# Reading a Minibinder's Interface with Asparaginase

A tryptophan in a loop is the only aromatic residue at this site on an Actinomycetes asparaginase. A 70-residue minibinder faces the site with four strands.

Target sequence: MPVAVLTTGGTIASGRSCDGRISPLARGAISHLIGPDVLVRDVMAIDSSTMSLQRMTSLRNAVTEVLDDPDTDAVVILHGTDTLEETAMFLDLFHDDPRPVVVTGAQRPADHPDPDGPHNISFAIQAARSADSREQGVLIAFGGQLLAARGARKAHTTQLDAYRQYAPAAQRPAALPWHPTIGQQRVDIVALYPGADRTHIDASVSAGARGIILDAMGSGNANPNILGAVSDCILRGVAVVVTSRVPDGVVEPVYGGSGGGHDLIAAGAIASPWLRAAQARIQLAALLACGAERDQMVDAFAEARDPVAPR

Starting binder: MRRVFRAGHSELQAYVYKLKDGTYVVNLNIIFRDKDGEQVSQVIDLIVKEEDVEKVIEAGEEIVKELNKQ

Computed backbone of the complex, before any changes:
């Protein structure tokens, strides 16, 4: 049963040719896997730091095309680690097929004396073929771990098992209907810090942002100047989602006064209790493309805790 | 709708989606080799009127033809 391997570039697919350029070595890293059971397709050749919603749309088009073939058993995507979790979330939000899509990458380049890419690729292909991966949406296979795309993040710059999930997912949310206008949705992330003011929020709105992710402090807290900017965003129809710069734990915006999280929610912002800024941005862009109303967005961000998992 | 156009080492994949308001999203994924022989890719993602869909795809095909002449 064929597994389609889609390449996008990145460290896993890179090596230096004798003239110093990135070369077909990307295919060389997986050449022993090429055959009737593994079919390789080059979708793009980028550093994942240059990924965009438009490029994610192109990648999804390729995934859909490959899955239009009923003989395709599963999809594996080779992706750079810088933005892997965003691409995986993008694909997962719209994935309505029982066949898995497994995303992987590498911390070490293919020409490293001890590269991790070959192991990650072999593990991803094995996971893609496993019956346990069916109906699980998009998965991340990395460093011997298999994670759901939703709620995953790169948690370490250099460790080979670099990805973590903030909690075991109780249930994957239903897929959104595909809306190709997601490539046209500007959603900006604004980081908050002691003394942050509304300058970057106002700039994002002026640049045409339809949504703002506030990467806020503690459990979603800000200050009075930020609260004023959020209020103005809501009046202008710009969606605001509040999450935290703290990497783990539920974000419950309960603090009132002085622009705390409660005040932001009362002004019309939407809490992101589980998703952090990177994946929250992708979800908000998808919801805006779908024309979601505020209550639908609130439900989407509140969704999917493991009811038995520790908080 | 999907359409693929190839010239040498260059390829265009064009995807076209009709929106509720009668406009179209056209996503063009272009893969080619730069002047140094390295594989690179570009994306063009536009919302256009129905009358412009073919013009955009044809422009993408001409880009691929021109990239192949180098």
């Amino acid at each position: 049963m064929p597994v389609a391997v889609l390449t996008t570039g990145g460290t896993i697919a890179s090596g230096r040719s004798c003239d110093g350029r990135i070369s077909p070595l990307a295919r060389g890293a997986i050449s022993h896997l090429i055959g009737p059971d593994v079919l390789v397709r080059d979708v793009m050749a980028i550093d994942s730091s240059t990924m965009s919603l438009q490029r994610m749309t192109s990648l999804r088009n390729a995934v859909t095309e490959v899955l239009d073939d009923p003989d395709t058993d599963a999809v594996v995507i080779l992706h750079g680690t810088d933005t892997l979790e965003e691409t995986a979330m993008f694909l997962d939000l719209f994935h309505d097929d029982p066949r898995p899509v497994v995303v992987t990458g590498a911390q070490r380049p293919a020409d490293h004396p001890d590269p991790d890419g070959p192991h990650n690729i072999s593990f991803a292909i094995q996971a893609a073929r496993s019956a346990d991966s069916r109906e699980q949406g998009v998965l991340i296979a990395f460093g011997g771990q298999l994670l759901a795309a939703r709620g995953a993040r790169k948690a370490h710059t250099t460790q080979l098992d670099a990805y973590r999930q903030y909690a075991p997912a109780a249930q994957r949310p239903a897929a959104l209907p595909w809306h190709p206008t997601i490539g046209q949705q500007r959603v900006d992330i604004v980081a908050l810090y002691p003394g942050a003011d509304r300058t970057h929020i106002d700039a994002s709105v002026s640049a045409g942002a339809r949504g703002i992710i506030l990467d806020a402090m503690g459990s979603g807290n800000a200050n009075p100047n930020i609260l004023g900017a959020v209020s103005d965003c809501i009046l202008r129809g710009v969606a605001v989602v509040v999450t935290s710069r703290v990497p783990d734990g539920v974000v419950e915006p309960v603090y009132g006064g002085s622009g705390g999280g409660h005040d932001l929610i009362a002004a019309g912002a939407i809490a992101s209790p589980w998703l952090r800024a990177a994946q929250a941005r992708i979800q908000l862009a998808a919801l805006l493309a779908c024309g979601a109303e505020r209550d639908q967005m609130v439900d989407a961000f509140a969704e999917a805790r493991d009811p038995v998992a520790p908080r | 709708m999907r359409r693929v156009f190839r010239a040498g080492h260059s390829e265009l994949q064009a995807y076209v989606y009709k929106l509720k308001d009668g406009t179209y999203v056209v996503n063009l994924n272009i893969i080619f080799r730069d002047k140094d022989g390295e594989q690179v890719s570009q994306v063009i993602d536009l919302i256009v009127k129905e009358e412009d869909v073919e013009k955009v795809i044809e422009a993408g095909e001409e880009i691929v033809k021109e990239l192949n002449k180098q």

All structures and binding outcomes here are computed, and none has been checked by experiment. Each design makes one change to the working design, meaning the best so far, and is compared with it.

## Design 1: E38L

Binder Glu38, on strand 4, forms a salt bridge with target Arg21. Suppose someone swaps in E38L: is that an upgrade for binding?

Prediction: No, a large downgrade. The variant cannot be placed reliably on the target. Leucine has no charge to offer the arginine, which probably explains the loss.

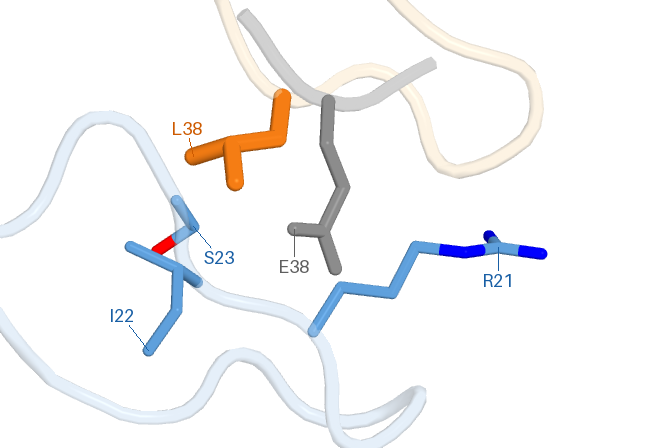
E38L, overlaid on the earlier pose near target Arg21, Ile22 and Ser23, with the old side chain gray, the new one orange and target residues blue. The close-ups each come from a single predicted structure, whose polar contacts are dashed; the discussion ignores those that don't recur across predictions.

## Design 2: V25I

Binder Val25, on strand 3, rests against target Pro180. True or false: would V25I outperform the working design?

Prediction: False, it would underperform. Its position on the target becomes uncertain, perhaps because there is little room for an extra carbon beside the proline.

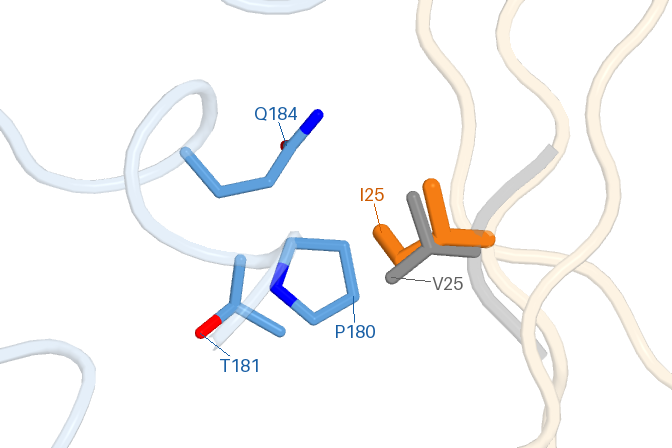
V25I beside target Pro180, Thr181 and Gln184.

## Design 3: V4K

Binder Val4, on strand 1, has no lasting contact with the target. Would ordering V4K give you a better binder?

Prediction: Yes, a better binder. Lys4 forms a salt bridge with target Glu65, though it lies near the like-charged target Arg41. Binder Arg2 leaves Arg41 and trades its bridge to Glu65 for one to target Asp68. Engaging both acids likely accounts for the gain. V4K is carried forward.

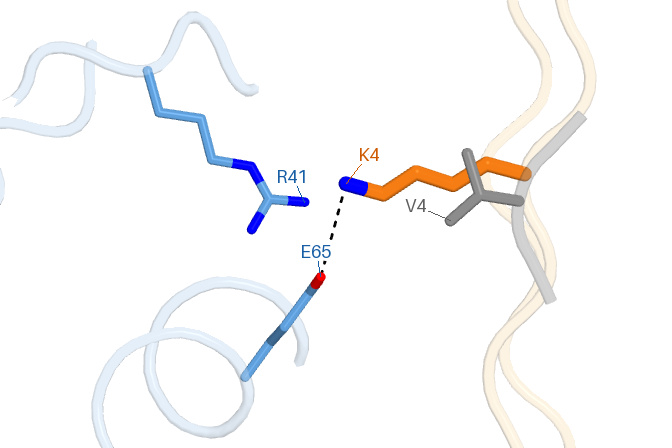
V4K with target Arg41 and Glu65.

## Design 4: S41Y

Binder Ser41, on strand 4, touches target Met44 and hydrogen-bonds to the backbone of target Ala45, while its own backbone bonds to target Arg55. Can you order S41Y without worrying about losing binding?

Prediction: No, binding likely drops sharply. No dependable bound arrangement emerges. A tyrosine ring is probably too bulky for a spot so close to the target's backbone.

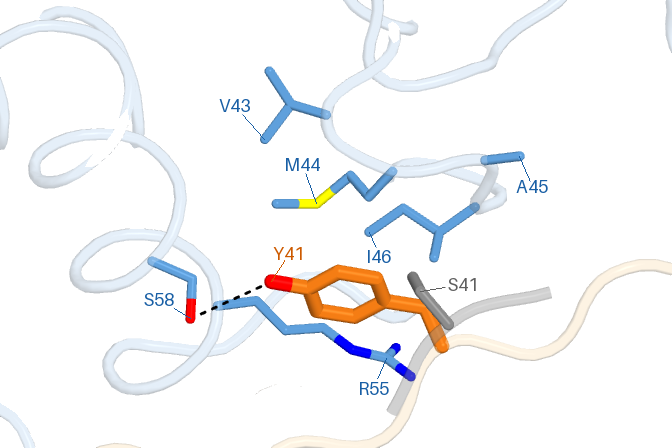
S41Y among target Met44, Ala45 and Arg55.

## Design 5: I31L

In the working design, binder Ile31 on strand 3 only grazes target Asp42 and Val43. How would you characterise the binding outcome of I31L?

Prediction: Improved binding. Leu31 settles against target Met44, suggesting that moving the branch outward gives a better hydrophobic fit. The gain comes even though binder Tyr15 loses its hydrogen bond to target Glu65 and binder Tyr17 loses contact with target Asn61. I31L joins V4K in the working design.

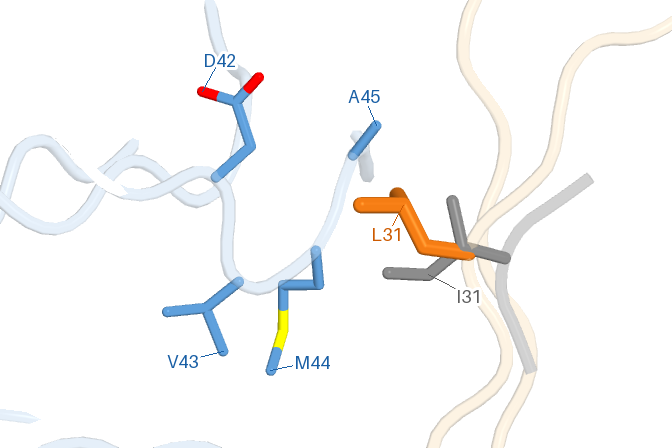
I31L near target Asp42, Val43 and Met44.

## Design 6: D45N

Binder Asp45, on strand 4, lies against target Gln54 and hydrogen-bonds to target Gln184 through both side chain and backbone. If we introduce D45N, should we expect the binder to improve?

Prediction: No, expect a steep decline. Asn45 still touches Gln54, but both bonds to Gln184 disappear. Since the shape hardly differs, the carboxylate seems to be what holds the glutamine.

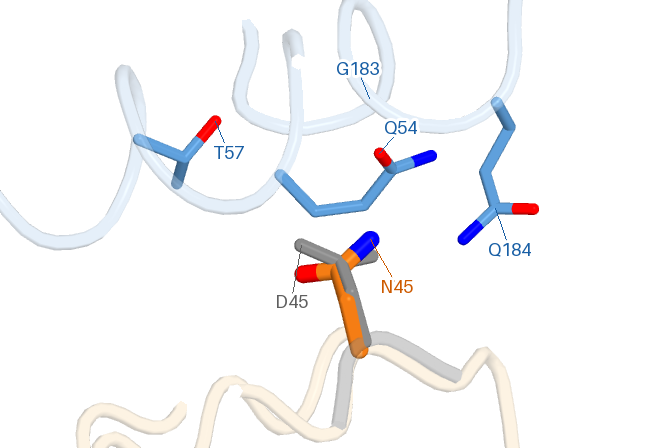
D45N with target Gln54 and Gln184.

## Design 7: R2Y

Binder Arg2, on strand 1, now meets a target helix, hydrogen-bonding to Thr64, leaning on Glu65 and pairing with Asp68. Suppose someone swaps in R2Y: is that an upgrade?

Prediction: No, a major downgrade. The model gives no trustworthy placement. Neutral tyrosine cannot form the salt bridge and probably suits this acidic patch poorly.

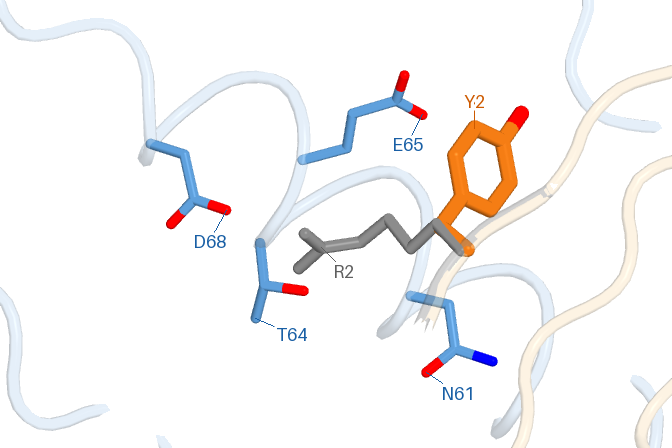
R2Y, overlaid on the earlier pose beside target Thr64, Glu65 and Asp68.

## Design 8: R2E

R2E reverses the charge of the same binder arginine, which contacts target Thr64, Glu65 and Asp68. True or false: would this variant outperform the working design?

Prediction: False, it would underperform. Glu2 still touches Glu65, but its charge sits close to both target acids, which presumably repel it. The contacts do not explain why it costs less than tyrosine.

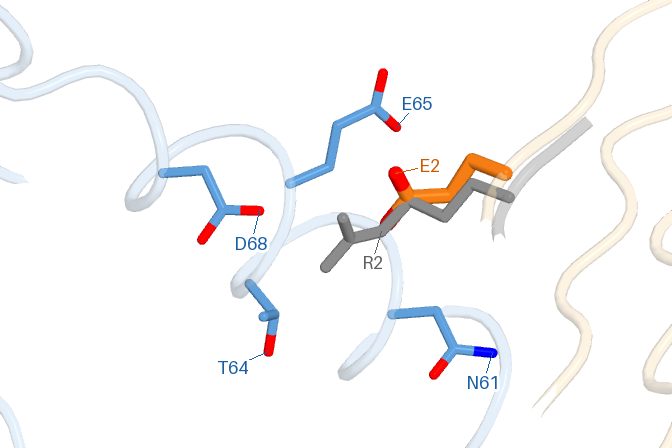
R2E facing target Thr64, Glu65 and Asp68.

## Design 9: Y15I

Binder Tyr15, on strand 2, currently lies against target Asn61 and Pro180 and hydrogen-bonds to the target's loop tryptophan, Trp178. Would ordering Y15I give you a better binder?

Prediction: No, a much worse binder. Ile15 retains only the Asn61 contact. It lacks the hydroxyl that bonds to Trp178 and is apparently too short to reach Pro180.

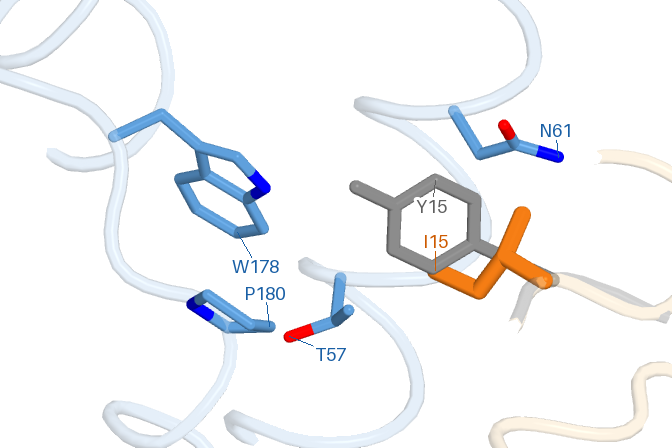
Y15I among target Asn61, Trp178 and Pro180.

## Design 10: N27T

Binder Asn27, on strand 3, touches target Thr57 and Ser58, hydrogen-bonding to that serine and to the backbone of target Gln54. Can you order N27T without risking weaker binding?

Prediction: No, binding likely falls a long way. The bound geometry is no longer well defined. Shorter, branched threonine probably cannot span both partners as the amide does.

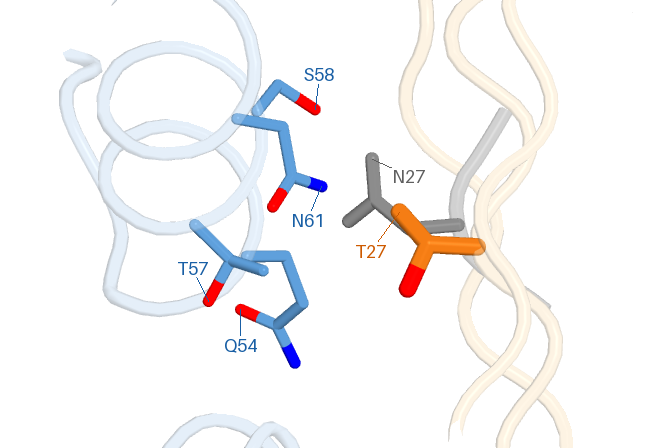
N27T beside target Gln54, Thr57 and Ser58.

## Design 11: N29A

Binder Asn29, on strand 3, hydrogen-bonds to the backbone of target Val43 and touches target Ser58. How would you characterise the binding outcome of N29A?

Prediction: Severely impaired binding. No convincing complex is found. Removing the amide likely breaks a link to the target's strand and leaves a gap beside its helix.

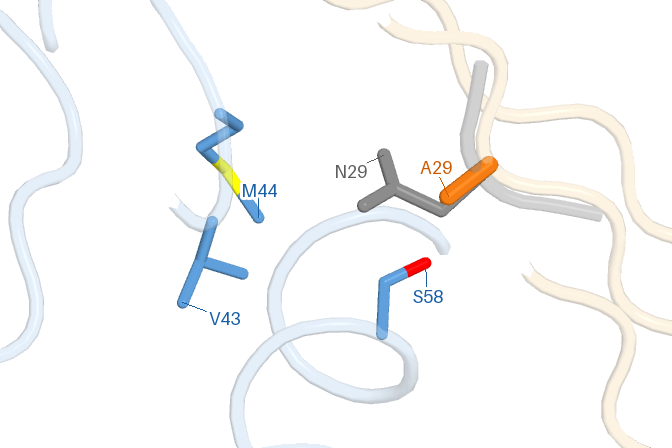
N29A, overlaid on the earlier pose near target Val43, Met44 and Ser58.

## Design 12: D45E

D45E lengthens binder Asp45, which touches target Gln54 and bonds to target Gln184. If we introduce it, should we expect the binder to improve?

Prediction: No, expect a decline. Glu45 keeps the Gln54 contact and the side-chain bond to Gln184, but loses the backbone bond. Retaining the charge may soften the loss relative to asparagine, while the added length seems to upset the spacing.

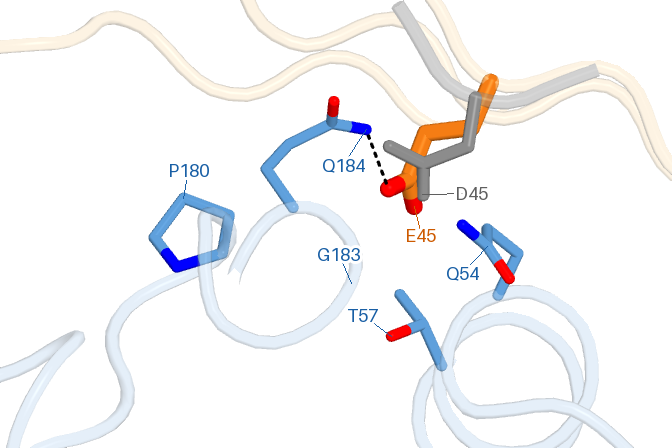
D45E near target Gln54, Thr57 and Gln184.

## Design 13: V40E

Binder Val40, on strand 4, just brushes target Ala45. Suppose someone swaps in V40E: is that an upgrade for binding?

Prediction: Yes, an upgrade. Glu40 makes equally faint contact with Ala45. Elsewhere, binder Tyr15 regains its hydrogen bond to target Glu65, and binder Arg2 loses its bond to target Thr64. These contacts do not clearly explain the gain. V40E is kept alongside V4K/I31L.

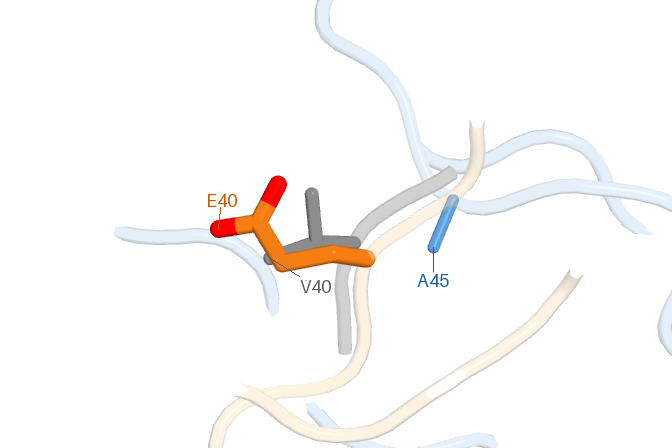
V40E beside target Ala45.

## Design 14: V43N

Binder Val43, on strand 4, nestles against target Gln54 and Arg55. True or false: would V43N outperform the working design?

Prediction: False, it would underperform. Asn43 keeps both contacts and adds a hydrogen bond to target Ser58, and binder Arg2 bonds to target Thr64 again. The contacts alone leave the decline unexplained, though stripping water from an amide may cost more than the new bond repays.

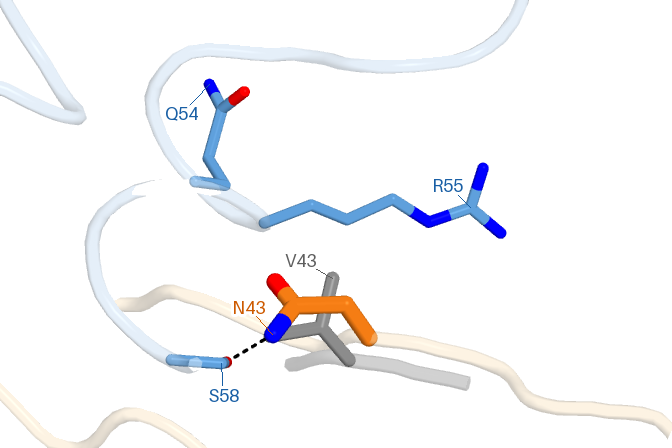
V43N with target Gln54, Arg55 and Ser58.

## Design 15: D45H

D45H puts a ring in place of binder Asp45, the partner of target Gln54 and Gln184. Would ordering it give you a better binder?

Prediction: No, a far worse binder. Where it sits on the target is unresolved. Histidine is bulkier and lacks a negative charge, so all three replacements suggest that this position favors a short carboxylate.

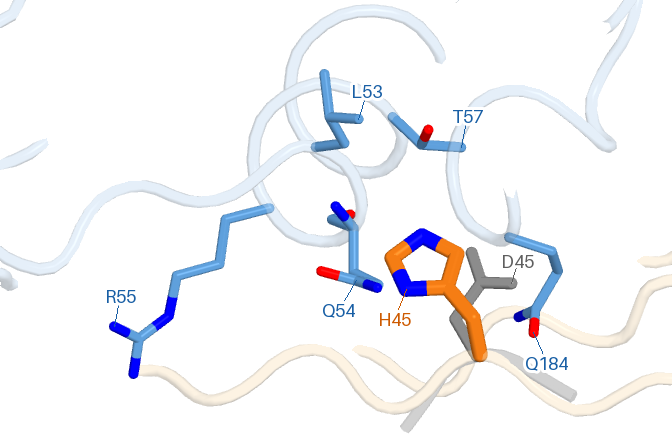
D45H, overlaid on the earlier pose near target Gln54, Thr57 and Gln184.

## What the target wants

The best design is V4K/I31L/V40E. It is predicted to bind far better than the start, with a confidently modelled interface.

Final binder: MRRKFRAGHSELQAYVYKLKDGTYVVNLNILFRDKDGEQESQVIDLIVKEEDVEKVIEAGEEIVKELNKQ

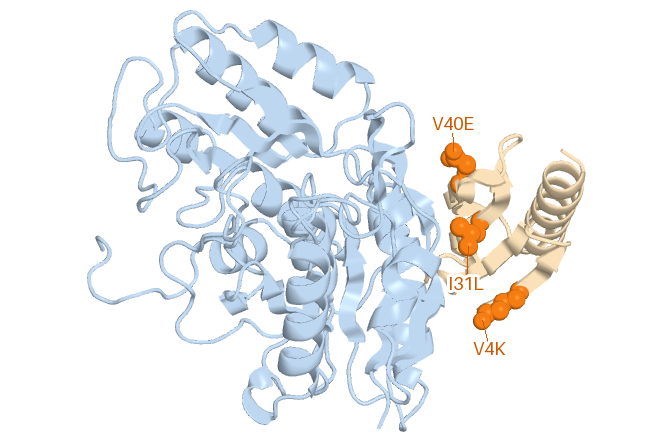
The whole final complex, with the target pale blue, the binder pale orange and the V4K/I31L/V40E side chains as orange spheres.

The predictions favor compact polar side chains at the heart of the interface. Binder Asn27, Asn29 and Ser41 bond to the target's backbone, and binder Asp45 holds target Gln184. Around them, positive charges at binder positions 2 and 4 suit target Asp68 and Glu65, and a tyrosine at 15 supplies both reach and a hydroxyl. Modest hydrophobic residues complete the fit: binder Val25 on target Pro180, binder Leu31 on target Met44, and binder Val43 on target Gln54 and Arg55. Glutamate is also favored at binder positions 38 and 40, although neither makes a firm contact in the final model.

On the binder, the predictions argue against adding bulk at 25 or 41, removing the amides at 27 and 29, trimming the ring at 15, or making 43 polar. They also disfavor giving up the positive charge at 2 or the negative charge at 38, and replacing Asp45 even with its closest relatives.